A Strand and a Long Helix Against a Thermotoga Regulator

The target was the iron-only hydrogenase system regulator from Thermotoga, perhaps one domain of it, and the binder was a minibinder of 88 residues. Every structure and every binding effect described here was computed, not measured, and whether any of these designs binds in reality is unknown.

Target sequence: MEGKILTPGEGIDGSIPPLPVSGEGDFVLEKRFYILTIVVEDRERAYRHVNELLHNFSEDILLRVGYPVREENMAIIFLVLKTDNDTIGALSGKLGQISGVRVKTVPLKR
Starting design: QEFVLYFAFGEAAARPGEDWDYPGPPIISPDGGLIRVRPRTIRETIRELRRVEREYIRRLRRAGESREILRQIRQAFREIERQIRELQ

Predicted starting complex, target first:
Amino acid sequence: MEGKILTPGEGIDGSIPPLPVSGEGDFVLEKRFYILTIVVEDRERAYRHVNELLHNFSEDILLRVGYPVREENMAIIFLVLKTDNDTIGALSGKLGQISGVRVKTVPLKR
Amino acid sequence: QEFVLYFAFGEAAARPGEDWDYPGPPIISPDGGLIRVRPRTIRETIRELRRVEREYIRRLRRAGESREILRQIRQAFREIERQIRELQ
Repeated sequence: MEGKILTPGEGIDGSIPPLPVSGEGDFVLEKRFYILTIVVEDRERAYRHVNELLHNFSEDILLRVGYPVREENMAIIFLVLKTDNDTIGALSGKLGQISGVRVKTVPLKR
Repeated sequence: QEFVLYFAFGEAAARPGEDWDYPGPPIISPDGGLIRVRPRTIRETIRELRRVEREYIRRLRRAGESREILRQIRQAFREIERQIRELQ
């Protein structure tokens, strides 16, 4: 229903955002639940960068489950987020650029 | 093998300065937003995951989330259990 909120195909914006088009769905972007599963291989090198990225998205994260396995030099991080599609794409894309990090993103149906 | 399991709700999930690598003693923060446990076995790890799942489901239900959202969150917990078991 609110998928039309996001056809940005245009500049990023420091400029005026488009006007909301309907009721309480009028904020700029529709938010929905997402599950992120992050597997960190080479934890000693990647874990801090992962944590720094997650800090930048702190307002979107509702739950974090962390399972570090030091003896295997790895960790699993499981996140529940409520955010818009652009934000989850940015987070997952940035995570995927870190060497030794794999990420899987699943949107939840309403 | 030494197991550590962290659970963080809301703002605690990305708190700056938190040492997510530190295997310190078990804690429950005063506001209940951060929980660190030290299960000794995979079975204990799964038990703690299910405790957190029940608490998170309670919070979502109190917040008015739909049954469909709750079902998918429970399914996600089953998936994390599977991945943890595969690390054995």

The starting design met the target through two main elements. Its first strand, residues 5 to 9, ran beside the target's strand at L62 to G66, with binder residues Y6, A8 and G10 sharing backbone hydrogen bonds with the target's G66, R64 and L62. Its third helix laid I69, I73, A76, F77, I80, I84 and L87 along a largely nonpolar face of the target that included F33, I35, V65, Y67 and F78. Charged pairs sat at the edges: the binder's D21 with the target's R43, and the binder's E65 with the target's K82. Each variant below was compared with the template, meaning the best design up to that point.

1. The comment attached to V4P, E11P and R15E was that, by prediction, they did not matter for binding. V4 had rested on the target's P68; P4 touched G66, Y67 and P68 only lightly. Neither E11 nor P11 had a steady partner, and E15 merely grazed H55. A13 lost its contacts with the target's I61 and R64, while F77 gained F78. Proline is itself nonpolar, which may be why the exchange at position 4 cost little. The template stayed as it was.

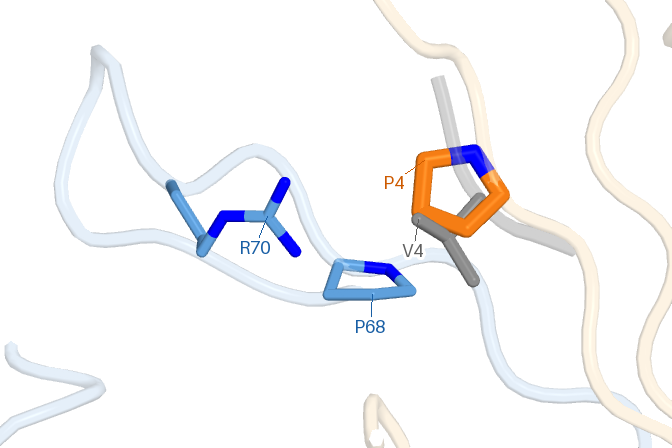
Close-up of V4P, with the old side chain in gray, the new one in orange, and the target's P68 and R70 in blue. Dashes in these pictures mark polar contacts in a single prediction; the text counts only contacts that most of the models share.

2. Introduced into the template, Y22W, P23N and T45A produced a predicted loss in binding. P23 had lain against the target's R70 and T45 against its Y67; N23 and A45 held neither. Y22 had only brushed R70, and W22 found no steady partner. The pose also shifted, and D21 moved off R43. Alanine's smaller side chain may have been too short to cover Y67, but the three mutations cannot be separated. None was kept.

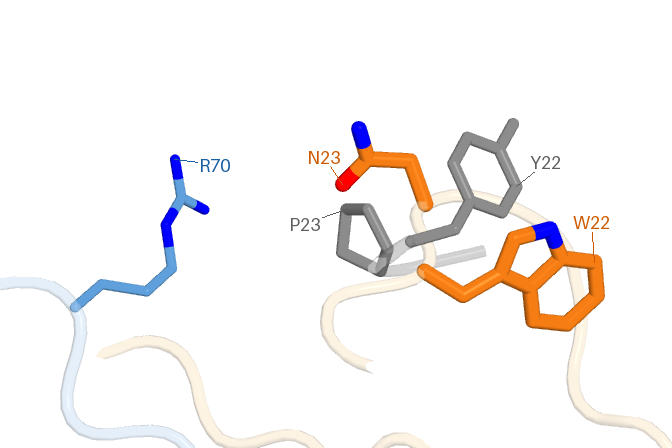
Close-up of Y22W and P23N, with the target's R70.

3. The template was altered by E11P, E18D and I80F, and its computed grip on the target was thereby tightened. I80 had sat on the target's V65 and F78; F80 kept both and added I76. Positions 11 and 18 had no steady contact before or after. The larger aromatic ring probably covered more of this nonpolar patch, although the other two mutations may have contributed. All three were carried forward, and this variant became the new template.

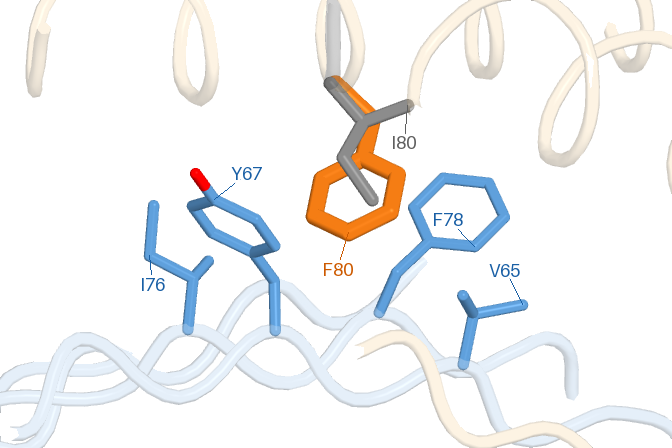
Close-up of I80F, with the target's V65, Y67, I76 and F78.

4. The comment attached to Q1R, E68R and Q72N was again that they should not matter for binding, as far as the model could tell. N72 kept the side-chain hydrogen bond to the backbone of the target's K109 and the contact with L108, but no longer lay against K109 itself. R68 stayed on R110 and added K109, despite the like charges. R1 touched V69 and E71 only lightly. Asparagine, like glutamine, carries an amide, which may be why the hydrogen bond survived. The template was unchanged.

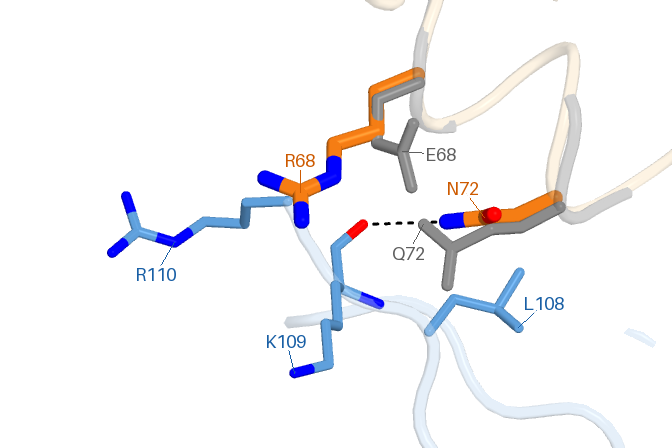
Close-up of Q72N and E68R, with the target's L108, K109 and R110.

5. Introduced into the template, D19S, Q72I and Q88R produced a large predicted loss in binding. Q72 had held the backbone of the target's K109 and rested on L108; I72 turned to F33 instead. R88 lost the hydrogen bond that Q88 had made to Y67, and S19 lost a light touch on Y47. The pose shifted, breaking the salt bridge between D21 and R43. Isoleucine's side chain cannot form hydrogen bonds, a likely part of the cost. The mutations were dropped.

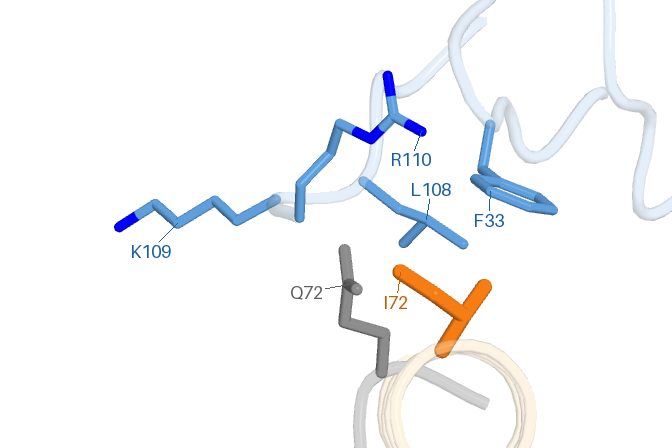
Close-up of Q72I, with the old binder laid onto the new pose and the target's F33, L108, K109 and R110.

6. The template was altered by E2V, Y22V and Y56W, and its modelled grip was thereby loosened. W56 kept Y56's contacts with the target's L63 and V80 and even added L62, so position 56 does not explain the result. V2 lost the backbone hydrogen bond that E2 had made to E71, and V22 only grazed N51 and R64. The pose shifted, taking V4 off P68 and L5 off Y67, which may account for the loss. The template remained in place.

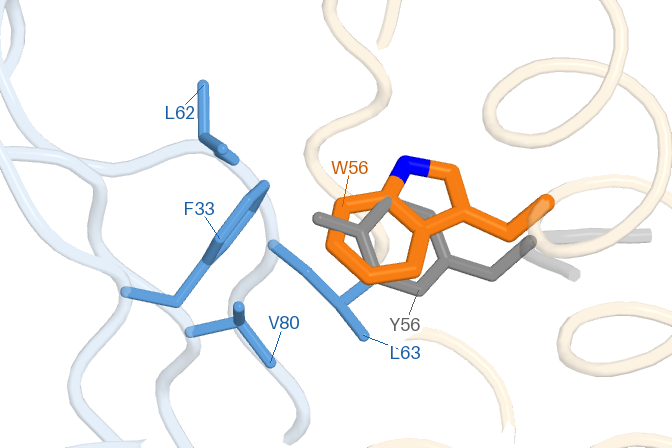
Close-up of Y56W, with the target's F33, L62, L63 and V80.

7. The comment attached to F7Y, I69S and Q88R was that they were not expected to matter for binding. Y7 stayed against the target's V65, and S69 stayed against F33. R88 kept the hydrogen bond to Y67 and gained a salt bridge with E71. I73 exchanged V80 for F33. The new pairing of opposite charges may have offset the smaller, more polar side chain at position 69. Nothing was carried forward.

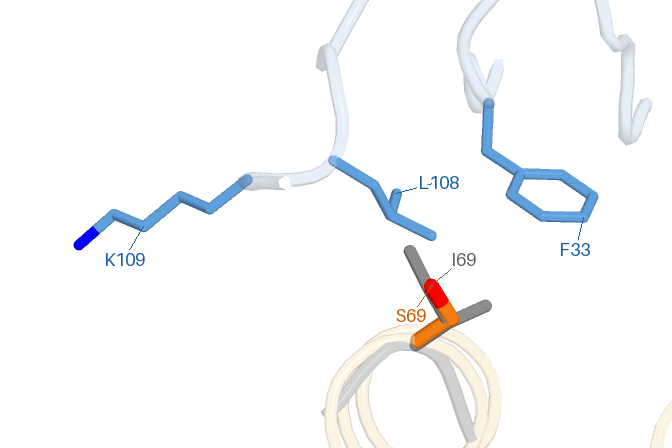
Close-up of I69S, with the target's F33, L108 and K109.

8. Introduced into the template, Y6V, E65D and F77Y produced a predicted loss in binding. V6 kept the backbone pairing with the target's G66 but lost Y6's contact with P68. D65 still lay on F33 but no longer formed the salt bridge with K82, and Y77 kept F78 while losing L63. The pose shifted as well. Aspartate is shorter than glutamate, so it may not have reached K82. The template stood.

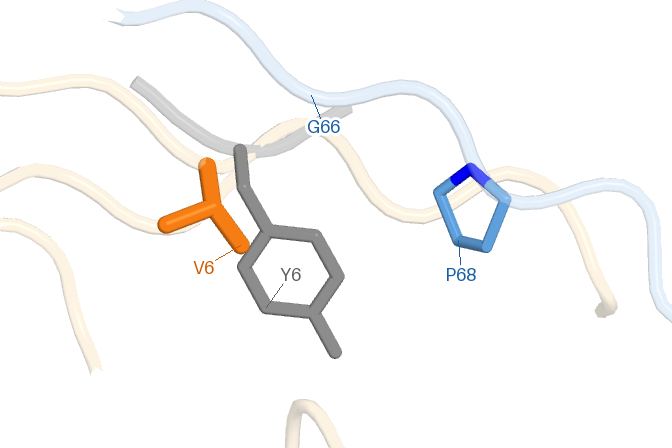
Close-up of Y6V, with the target's G66 and P68.

9. The template was altered by A14G, P16I and F77E, and its predicted grip was thereby tightened. G14 gave up A14's contact with the target's S58 but made a backbone hydrogen bond to H55. I16 also bonded to H55 through its backbone and lay against R64. E77 lost L63 and only grazed F78. Elsewhere, Y6 gained a hydrogen bond to Y47. The new hydrogen bonds may have outweighed the nonpolar contact given up at 77. All three mutations joined E11P, E18D and I80F in the new template.

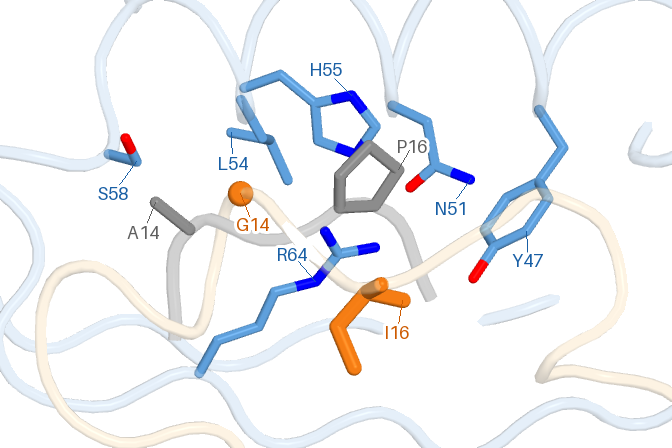
Close-up of A14G and P16I, with the target's Y47, N51, L54, H55, S58 and R64.

10. The comment attached to F7Y, I69L and I84G was that, by prediction, they hurt binding badly. Y7 kept the target's V65, and L69 kept F33 and L108 but lost R110. I84 had covered Y67, which G84 only grazed; F3 and L5 left Y67 too. Glycine has no side chain with which to cover that ring, a plausible source of much of the loss. The template was retained.

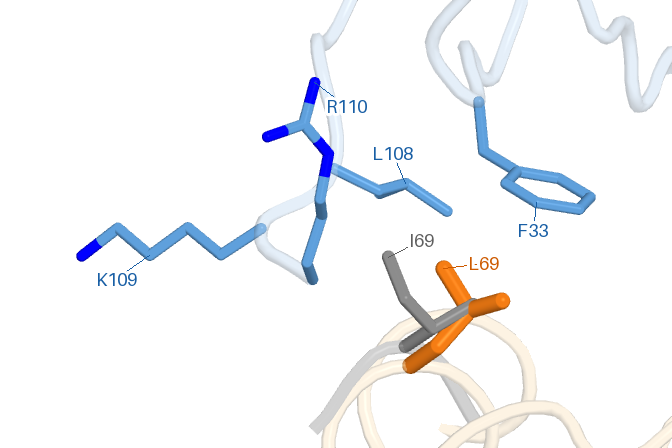
Close-up of I69L, with the target's F33, L108, K109 and R110.

11. Introduced into the template, E2L, T45M and F80I produced a large predicted loss in binding. F80 had covered the target's V65, I76, I77 and F78; I80 held only F78. M45 stayed on Y67, and L2 lost a faint touch on E71. The pose shifted, and V4 came away from P68. The smaller, non-aromatic side chain at 80 probably left nonpolar surface uncovered. The mutations were discarded.

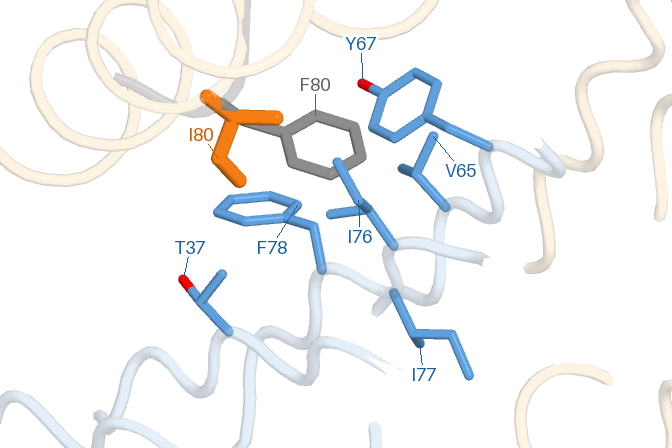
Close-up of F80I, with the target's T37, V65, Y67, I76, I77 and F78.

12. The template was altered by F9R, Y22F and E65K, and its computed grip was thereby greatly loosened. F9 had rested on the target's L63 and Y22 on R70; R9 and F22 held neither. K65 stayed near F33 but replaced a salt bridge with K82 by two like charges, whose repulsion is a likely contributor. The pose shifted, and a new salt bridge between D21 and R70 did not make up the difference. The template was kept.

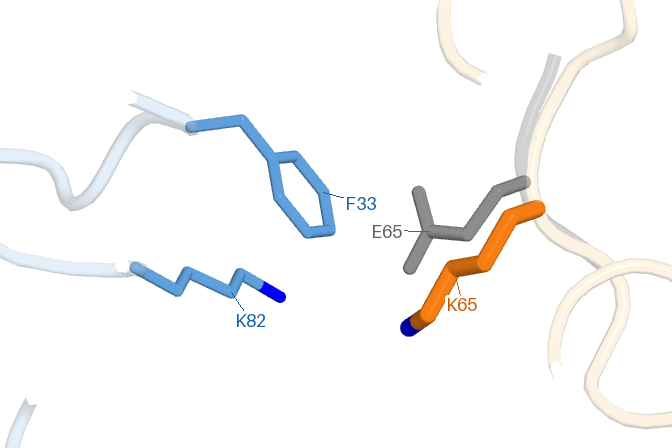
Close-up of E65K, with the target's F33 and K82.

13. The comment attached to F7A, I16Q and L87A was that they were predicted to hurt binding. L87 had covered the target's Y67, V69, M74 and I76; A87 only grazed V69 and E72. A7 barely met V65, and Q16 lost the backbone hydrogen bond to H55. Two large nonpolar side chains had been cut down to alanine, which probably exposed nonpolar surface, though the share of each is unknown. The template did not change.

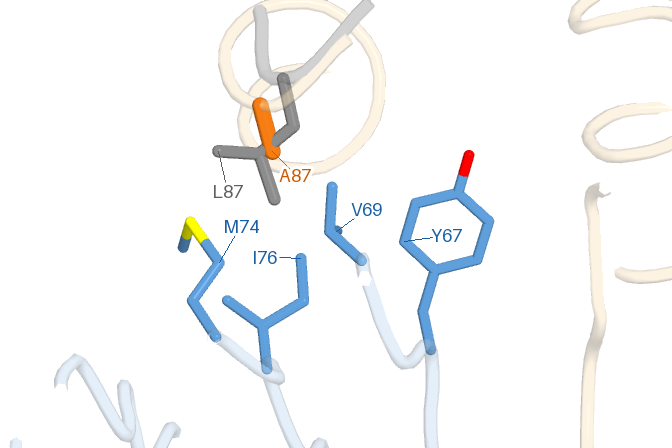
Close-up of L87A, with the target's Y67, V69, M74 and I76.

14. Introduced into the template, L5R, D21G and F80W produced a large predicted loss in binding. W80 still met the target's V65, I76 and F78, and added G66 and Y67. R5 gave up Y67 for several faint touches, and G21 lost both P68 and the salt bridge with R43. Glycine carries no charge to pair with R43, which may have contributed. The binder settled in a different pose, however, so single contacts explain little. None of the three was kept.

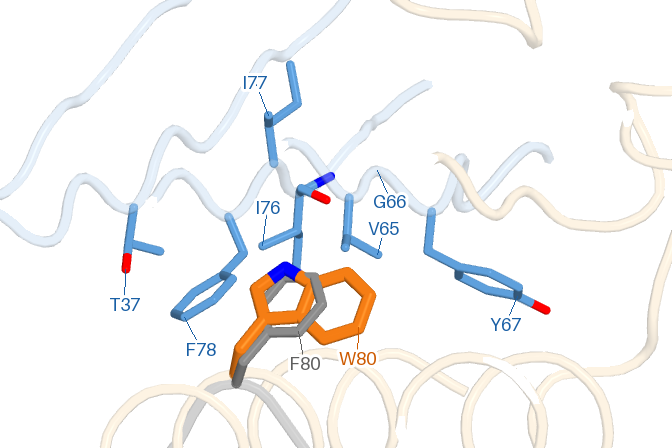
Close-up of F80W, with the target's T37, V65, G66, Y67, I76, I77 and F78.

15. The template was altered by F7L, A8R and L49I, and its modelled grip was thereby greatly loosened. A8 had paired backbone to backbone with the target's R64; R8 had no steady contact. L7 slipped off V65, while I49 gained it. The pose shifted, and Y6 lost its backbone pairing with G66. Arginine placed a large positive charge near R64, which may have disturbed the strand. The template stayed.

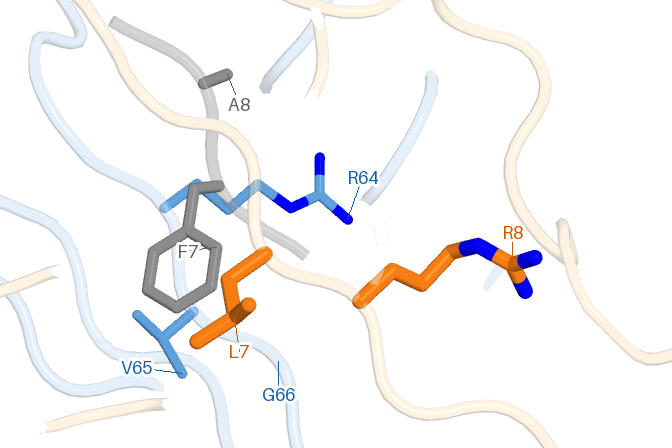
Close-up of A8R and F7L, with the old binder laid onto the new pose and the target's R64, V65 and G66.

16. The comment attached to V4S, G10S and D21N was that, by prediction, they hurt binding severely. S10 kept the backbone pairing with the target's L62 and even added contact there. S4 only skimmed P68, and N21 lost both P68 and the salt bridge with R43. The pose shifted, and A13 came away from R64. Asparagine is neutral, so it could not replace the charge pairing at R43. The template again remained unchanged.

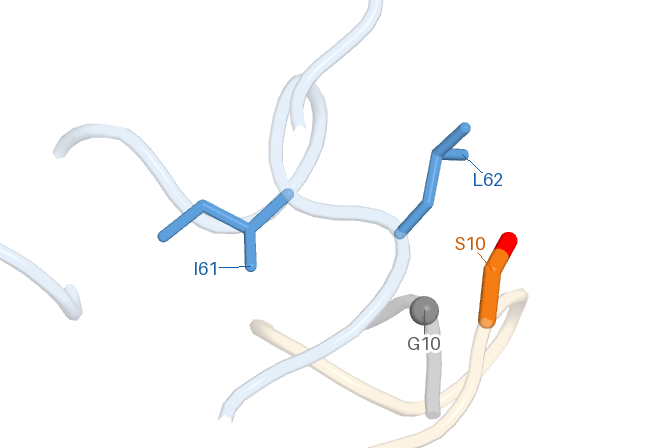
Close-up of G10S, with the target's I61 and L62.

The best design overall was therefore the variant from paragraph 9, which carried E11P, E18D, I80F, A14G, P16I and F77E and was predicted to bind better than the starting design.

Final design: QEFVLYFAFGPAAGRIGDDWDYPGPPIISPDGGLIRVRPRTIRETIRELRRVEREYIRRLRRAGESREILRQIRQAEREFERQIRELQ

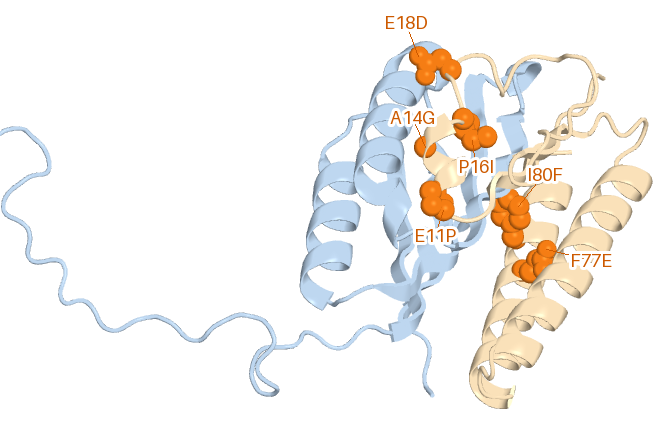
The whole final complex, with the target in pale blue, the binder in pale orange, and the side chains that differ from the start shown as orange spheres.

What this target wants from a binder, so far as the predictions go, is a strand paired with its L62 to G66 edge and a nonpolar helix laid across the face beside it. In the strand, the predictions favor small A8, whose backbone pairs with R64, and nonpolar F9 on L63. Position 7 tolerated tyrosine in one variant, but alanine and leucine both appeared in losing sets.

On the long helix, phenylalanine at 80 is the best supported choice. It arrived with a gain, and the return to isoleucine came with a large loss, though always in company. I84 and L87 appear to need nonpolar bulk over Y67 and its neighbors. Position 77 is more forgiving, since glutamate there was part of a gain. At 72, a side chain able to hydrogen-bond to K109's backbone looks preferable to a purely nonpolar one.

At the rim, the predictions favor negative charge facing positive: aspartate at 21 for R43 and glutamate at 65 for K82. Every set that altered either residue lost ground. That rule has limits, because arginine at 68, beside R110, seemed harmless. Near H55, G14 and I16 were associated with favorable backbone hydrogen bonds.

The changes to avoid are positive charge at 8, 9 or 65, loss of the charge at 21, and shrinking the nonpolar side chains at 84 and 87. Since the mutations were tried in threes, each of these lessons is a lead to be tested singly, not a settled rule.